# Designing a nanobody against ribonuclease VapC

The target was bacterial ribonuclease VapC: MTVLADTSVWIDHWQRGNPRLAQLLEGSAVVIHPFVLGEIALGHVTARAEVLADLATLESPRVAEHDEVLALIERRRLWGRGIGWVDAHLLASALLDRIRLWTLDARLARVARELGAAA

The starting nanobody, numbered sequentially along its chain, was: DVQLQASGGGSVQAGGSLRLSCVASQNIDSFKALGWYRQVPGSQRERVALIYKDKVIAAGSVEGRFTISRDNAKNSIYLQMNNLKPEDSAVYYCRATNFRAYWGQGTQVTVSS

Structure prediction before any mutation:
Amino acid sequence: MTVLADTSVWIDHWQRGNPRLAQLLEGSAVVIHPFVLGEIALGHVTARAEVLADLATLESPRVAEHDEVLALIERRRLWGRGIGWVDAHLLASALLDRIRLWTLDARLARVARELGAAA
Amino acid sequence: DVQLQASGGGSVQAGGSLRLSCVASQNIDSFKALGWYRQVPGSQRERVALIYKDKVIAAGSVEGRFTISRDNAKNSIYLQMNNLKPEDSAVYYCRATNFRAYWGQGTQVTVSS
Repeated sequence: MTVLADTSVWIDHWQRGNPRLAQLLEGSAVVIHPFVLGEIALGHVTARAEVLADLATLESPRVAEHDEVLALIERRRLWGRGIGWVDAHLLASALLDRIRLWTLDARLARVARELGAAA
Repeated sequence: DVQLQASGGGSVQAGGSLRLSCVASQNIDSFKALGWYRQVPGSQRERVALIYKDKVIAAGSVEGRFTISRDNAKNSIYLQMNNLKPEDSAVYYCRATNFRAYWGQGTQVTVSS
């Protein structure tokens, strides 16, 4: 099972260790969205060069086009749900590639479940 | 459809040197990460060295002994292995990543005491 882990999962892993993420990484079952990589790159990252290089070795899902994400927001009524633009992109990529989005954010997780894209 | 062809393995005495090569079927400038990994039977594949942009990262166990490099004109990635030890014996795989990850088929390195 291939999983798209969002920024919250990666931060949890570096702060506390995440055994589920570690196991999925061993099985090559984790992809990283380019926008998640961008969010991580904007943060304070210990061992920055090594972390960013490690993340670059992971596969990435397709990135939805801007208008595709806007269409998804309208079609599935995603506005007003407490999710951001990057979250919407993650949902769109998960649907495009038929993979599961894993997030520790309760609002995004609820939306992912409603869309059939929750890990 | 990217193909990677690894070569240069062989048998060598401890303390010796080998140079591994990996030729890509397309321009290696298109990849965001280039690396070498190794696997001993019964163990998981471990990263040995990685190039990401202008940065080179090597595993602690091989730091100072192994050097990863690239030659864009030849679409090739290299691993220079010096001061080889018996515990370096493994199948070595090259790997290249853009949005997809591609693996070479591996080349055996055997270091005798």

Every structure and binding outcome here was computed rather than measured.

## 1. Ala101→Asn

Replacing Ala101 with asparagine in CDR3 made the nanobody less likely to bind than its parent, the starting design, by the model. The alanine had rested against the target's Glu59 and hydrogen-bonded to it through its own backbone. Asparagine has the same backbone groups, but the variant could not be placed reliably, perhaps because the larger side chain disturbed this close approach.

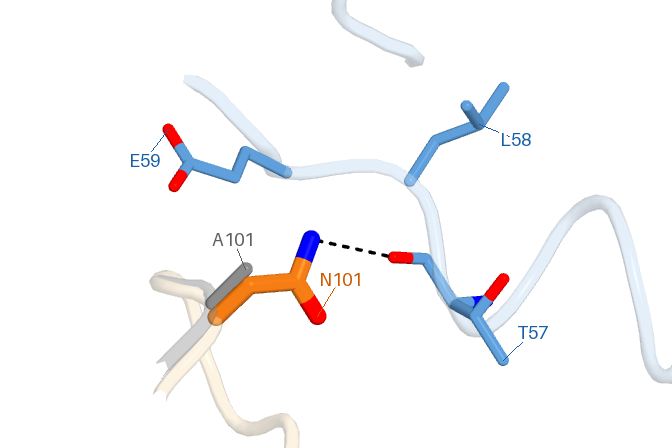
Ala101→Asn near the target's Thr57, Leu58 and Glu59, with the old side chain gray, the new one orange and target residues blue. Throughout, dashed lines are the polar contacts of just the one model drawn; the discussion ignores those that don't recur across predictions.

## 2. Tyr52→Asp

Tyr52→Asp, in CDR2, was predicted to destabilize the complex greatly. The tyrosine had lain across Leu52, Ala53 and Ala56, a nonpolar patch on a target helix. Short, charged aspartate probably could not cover that surface, and no dependable binding orientation emerged.

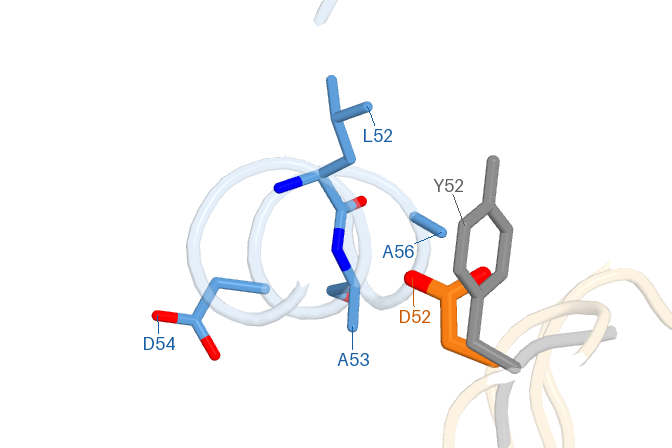
Tyr52→Asp laid onto the parent's pose, beside the target's Leu52, Ala53 and Ala56.

## 3. Ala33→Ile

With Ala33→Ile in CDR1, the variant badly underperformed the parent in silico. Alanine's methyl group had nestled against the target's Ala56 and Thr57. Isoleucine is also nonpolar, so the uncertain complex it produced suggested a lack of room for a branched side chain.

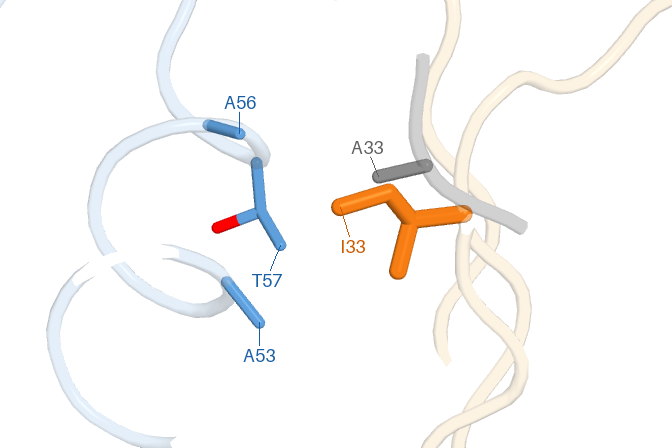
Ala33→Ile beside the target's Ala53, Ala56 and Thr57.

## 4. Thr97→Phe

The CDR3 replacement Thr97→Phe was computed to be highly unfavorable. The nanobody's threonine had sat against the target's Thr57, whereas the variant had no well-defined position. A rigid aromatic ring may have been too large for the space.

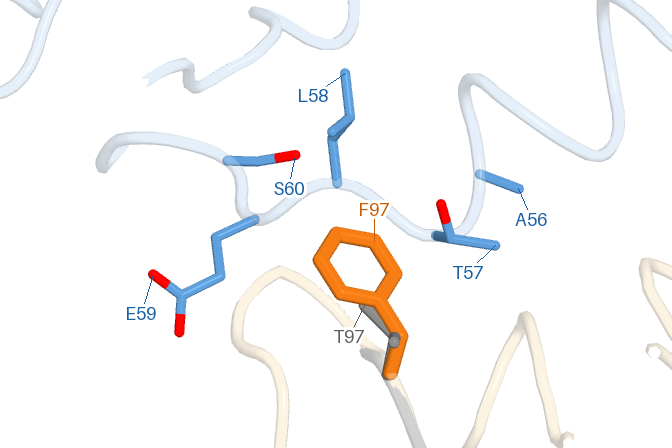
Thr97→Phe laid onto the parent's pose, near the target's Ala56, Thr57 and Leu58.

## 5. Thr97→Met

Thr97→Met left the nanobody much less likely to bind, by the model. Again, the contact with the target's Thr57 gave way to an unresolved arrangement. Methionine is flexible where phenylalanine is rigid, but both are larger than threonine and lack its hydroxyl, so size or polarity could have explained both results.

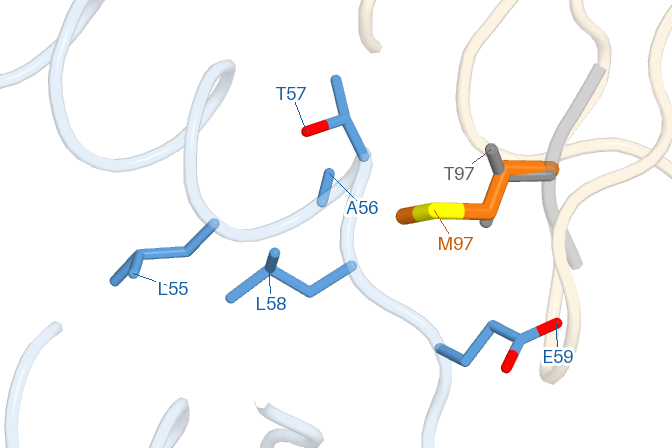
Thr97→Met laid onto the parent's pose, near the target's Ala56, Thr57 and Leu58.

## 6. Leu50→Pro

Leu50→Pro, at the start of CDR2, underperformed in silico. Leucine had covered the target's Ala53 and Thr57, and without it the placement became doubtful. Proline reaches less far and lacks a backbone NH, so it may have both opened a gap and distorted the nanobody's strand.

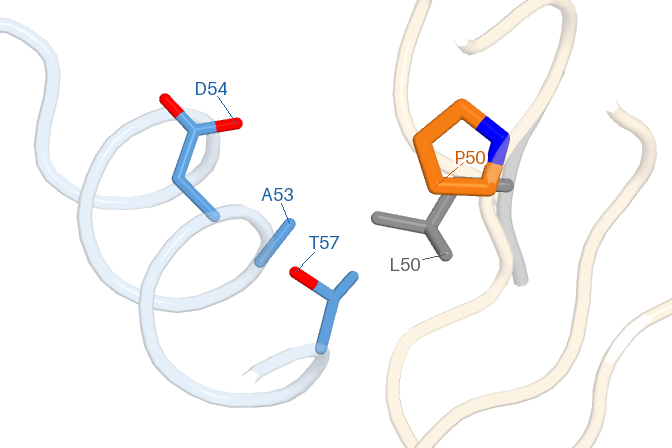
Leu50→Pro facing the target's Ala53, Asp54 and Thr57.

## 7. Arg100→Ser

A large destabilization of the complex was predicted for Arg100→Ser in CDR3. The arginine had only grazed the target's Glu59, so direct contact did not explain why the variant lacked a convincing pose. Its positive charge may have helped near that acidic residue, or it may have supported the loop's shape.

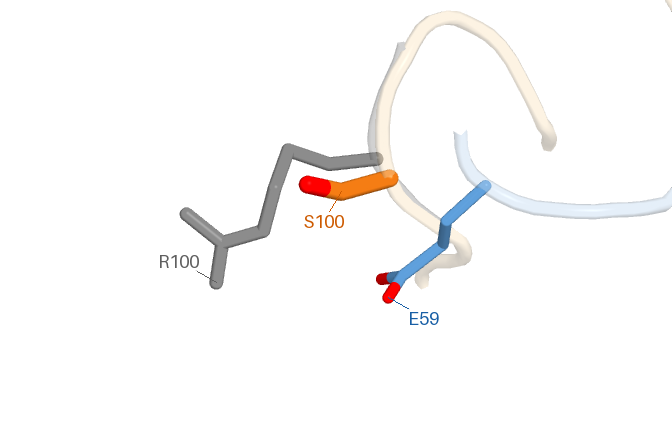
Arg100→Ser laid onto the parent's pose, near the target's Glu59.

## 8. Tyr52→Arg

Tyr52→Arg proved strongly unfavorable in the computation. The ring's contacts with the target's Leu52, Ala53 and Ala56 had no reliable counterpart in the variant. With both a short acidic and a long basic residue faring poorly, this patch appeared to prefer a broad, uncharged surface.

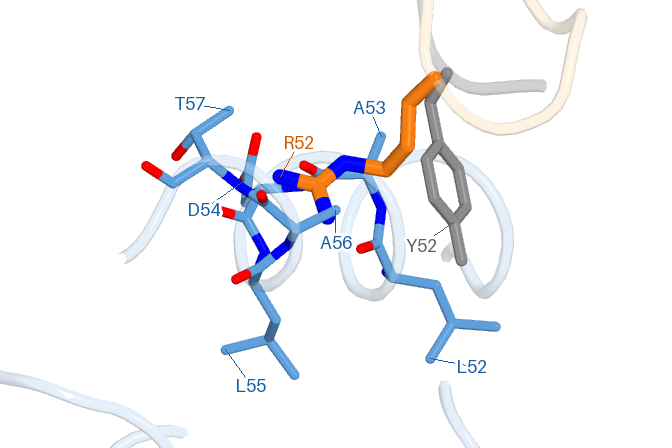
Tyr52→Arg laid onto the parent's pose, beside the target's Leu52, Ala53 and Ala56.

## 9. Lys32→Arg

Lys32→Arg, in CDR1, was predicted to stabilize the complex. Lysine had simply leaned on the target's Ala56. Arginine kept that contact and added hydrogen bonds to the backbone of Ala56 and Leu58, and to Ser60.

Here the target helix runs into a loop, and helix ends often leave backbone carbonyls available. Arginine's flat guanidinium group can donate hydrogen bonds in several directions, which probably explained its advantage over an equally charged lysine. This variant became the parent.

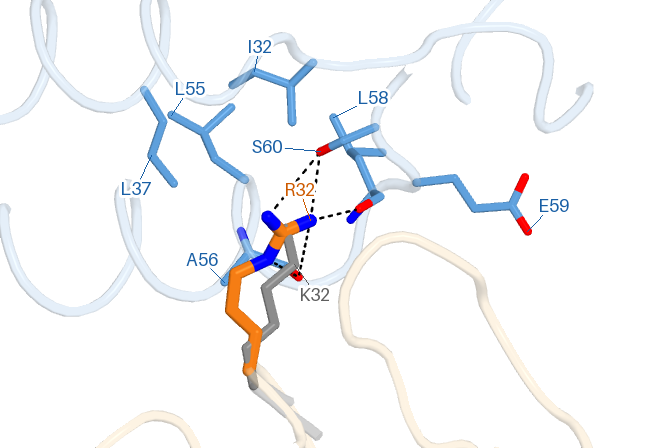
Lys32→Arg beside the target's Ala56, Leu58 and Ser60.

## 10. Ile57→Thr

By the model, the CDR2 replacement Ile57→Thr made binding far less likely than for the Arg32 parent. Isoleucine had packed against the target's Glu50, whose side chain has a nonpolar stem. Threonine keeps the branching but is smaller and more polar, and the loss of hydrocarbon surface may have been why no clear docking was found.

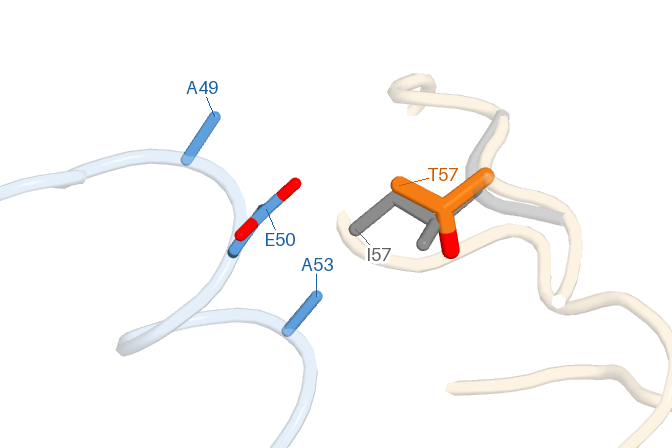
Ile57→Thr laid onto the parent's pose, near the target's Ala49, Glu50 and Ala53.

## 11. Ala101→Gly

The Ala101→Gly variant underperformed by a wide margin in silico. Glycine could in principle keep the backbone hydrogen bond to the target's Glu59, but it removed the methyl group and allowed more flexibility, and the complex was poorly defined. Together with the asparagine result, this suggested that alanine was about the size the position needed.

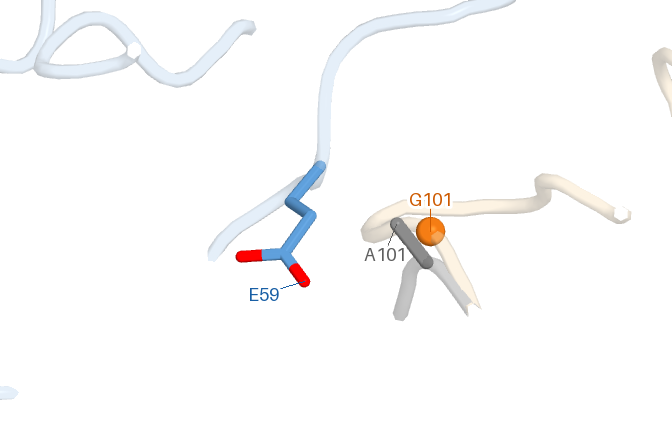
Ala101→Gly laid onto the parent's pose, near the target's Glu59.

## 12. Tyr52→Asp

Tyr52→Asp, now combined with Arg32, was again computed to be very unfavorable. Stripping the ring from the target's Leu52, Ala53 and Ala56 left no trustworthy pose. The added hydrogen bonding at the helix end apparently could not compensate.

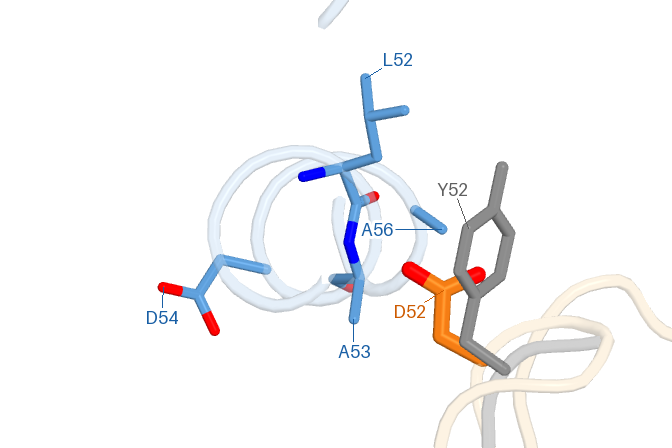
Tyr52→Asp laid onto the Arg32 parent's pose, beside the target's Leu52, Ala53 and Ala56.

## 13. Arg32→Asn

After Arg32→Asn, the nanobody was less likely to bind, by the model. The hydrogen bonds to the target's Ala56, Leu58 and Ser60 disappeared, leaving only a faint touch on Ala56. Asparagine can donate hydrogen bonds, but it was probably too short to reach these partners, and it carries no charge.

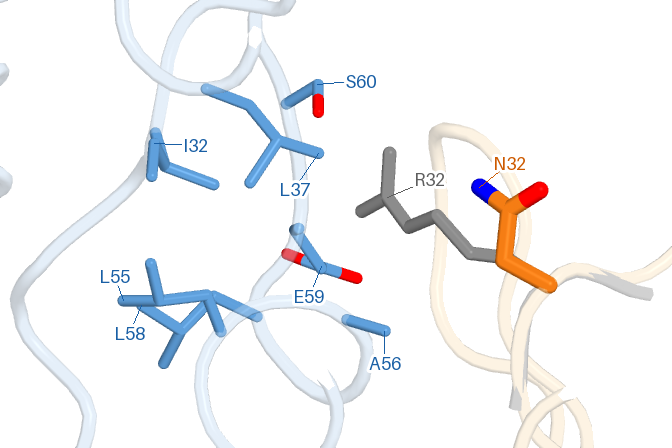
Arg32→Asn near the target's Ala56, Leu58 and Ser60.

## 14. Phe99→Leu

For Phe99→Leu in CDR3, the prediction was a severely destabilized complex. In the parent, this residue's backbone had hydrogen-bonded to the backbone of the target's Ser60. Leucine could make the same bond, so that contact did not account for the variant's uncertain placement. The ring may have helped hold the loop in position.

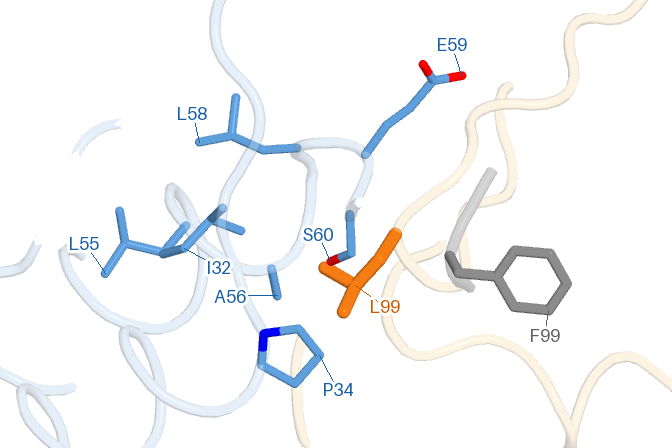
Phe99→Leu laid onto the parent's pose, near the target's Glu59 and Ser60.

## 15. Lys53→Phe

With Lys53→Phe in CDR2, the variant greatly outperformed the parent in silico. Lysine had made no lasting contact with the target, whereas phenylalanine settled against the target's Leu37 and Ala56. Burying these nonpolar side chains under a ring plausibly drove the gain.

Other contacts shifted too. The nanobody's Tyr52 lost its packing on the target's Ala56, while its Arg95 and Arg100 came to rest against the target's Thr57 and Glu59, respectively. The variant, carrying Arg32 and Phe53, became the parent.

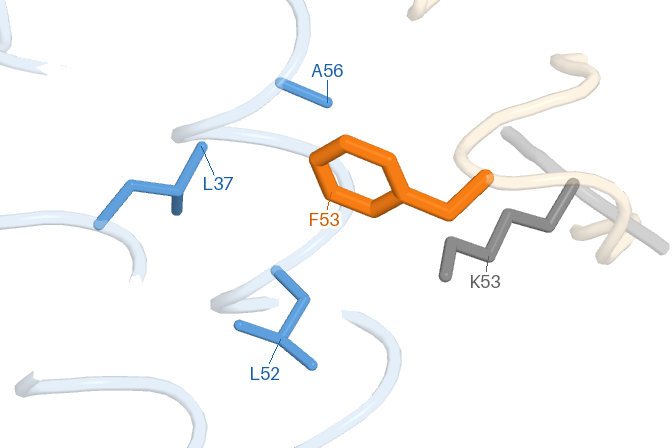
Lys53→Phe beside the target's Leu37, Leu52 and Ala56.

## 16. Ile57→Leu

Ile57→Leu left the nanobody about as likely to bind as the parent, by the model. Isoleucine had packed against the target's Ala49 and Glu50, while leucine only brushed these and Ala53. The nanobody's Arg100 also lost its packing on the target's Glu59.

The looser contacts carried no clear cost. Set beside the threonine result, this suggested that nonpolar bulk mattered more than exact shape. The parent kept Ile57.

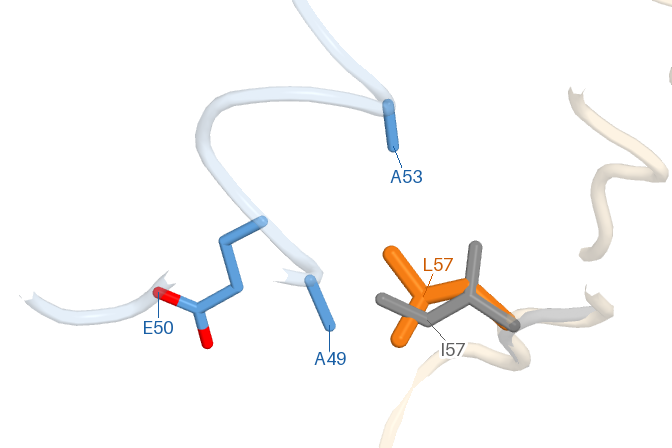
Ile57→Leu near the target's Ala49, Glu50 and Ala53.

## The resulting design

The best design carried Lys32→Arg and Lys53→Phe. It far outperformed the starting nanobody in silico, and its interface was predicted with confidence.

Its sequence was: DVQLQASGGGSVQAGGSLRLSCVASQNIDSFRALGWYRQVPGSQRERVALIYFDKVIAAGSVEGRFTISRDNAKNSIYLQMNNLKPEDSAVYYCRATNFRAYWGQGTQVTVSS

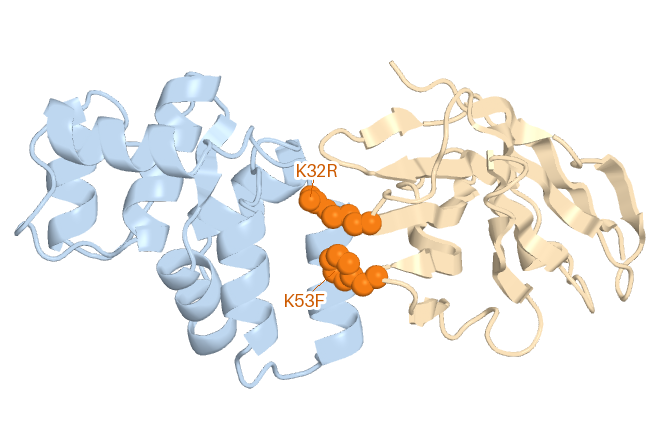
The final complex, with the target pale blue, the nanobody pale orange and the side chains from Lys32→Arg and Lys53→Phe as orange spheres.

## What VapC wants from a binder

The predictions favored nonpolar cover for the target's helical surface from Ala49 to Thr57, extending to Leu37. On the nanobody, that meant aromatic rings at 52 and 53, leucine at 50, and isoleucine or leucine at 57. Beside the target's Thr57, they favored compact side chains, namely the nanobody's Ala33 and Thr97.

At the helix end and the following loop, they favored a long hydrogen-bond donor, arginine, at nanobody position 32. In CDR3 they favored keeping Phe99, Arg100 and Ala101 along the target's Glu59 and Ser60, even where the bonding came from the backbone.

The nanobody's framework Arg47 formed salt bridges with the target's Glu50 and Asp54, and its Arg95 hydrogen-bonded to the backbone of the target's Thr57. Neither arginine was varied, so their importance remained untested.

The predictions argued against charge at nanobody position 52, extra bulk at 33 or 97, proline at 50 and a small polar residue at 32, 57 or 100. They also disfavored leucine at 99 and both glycine and asparagine at 101.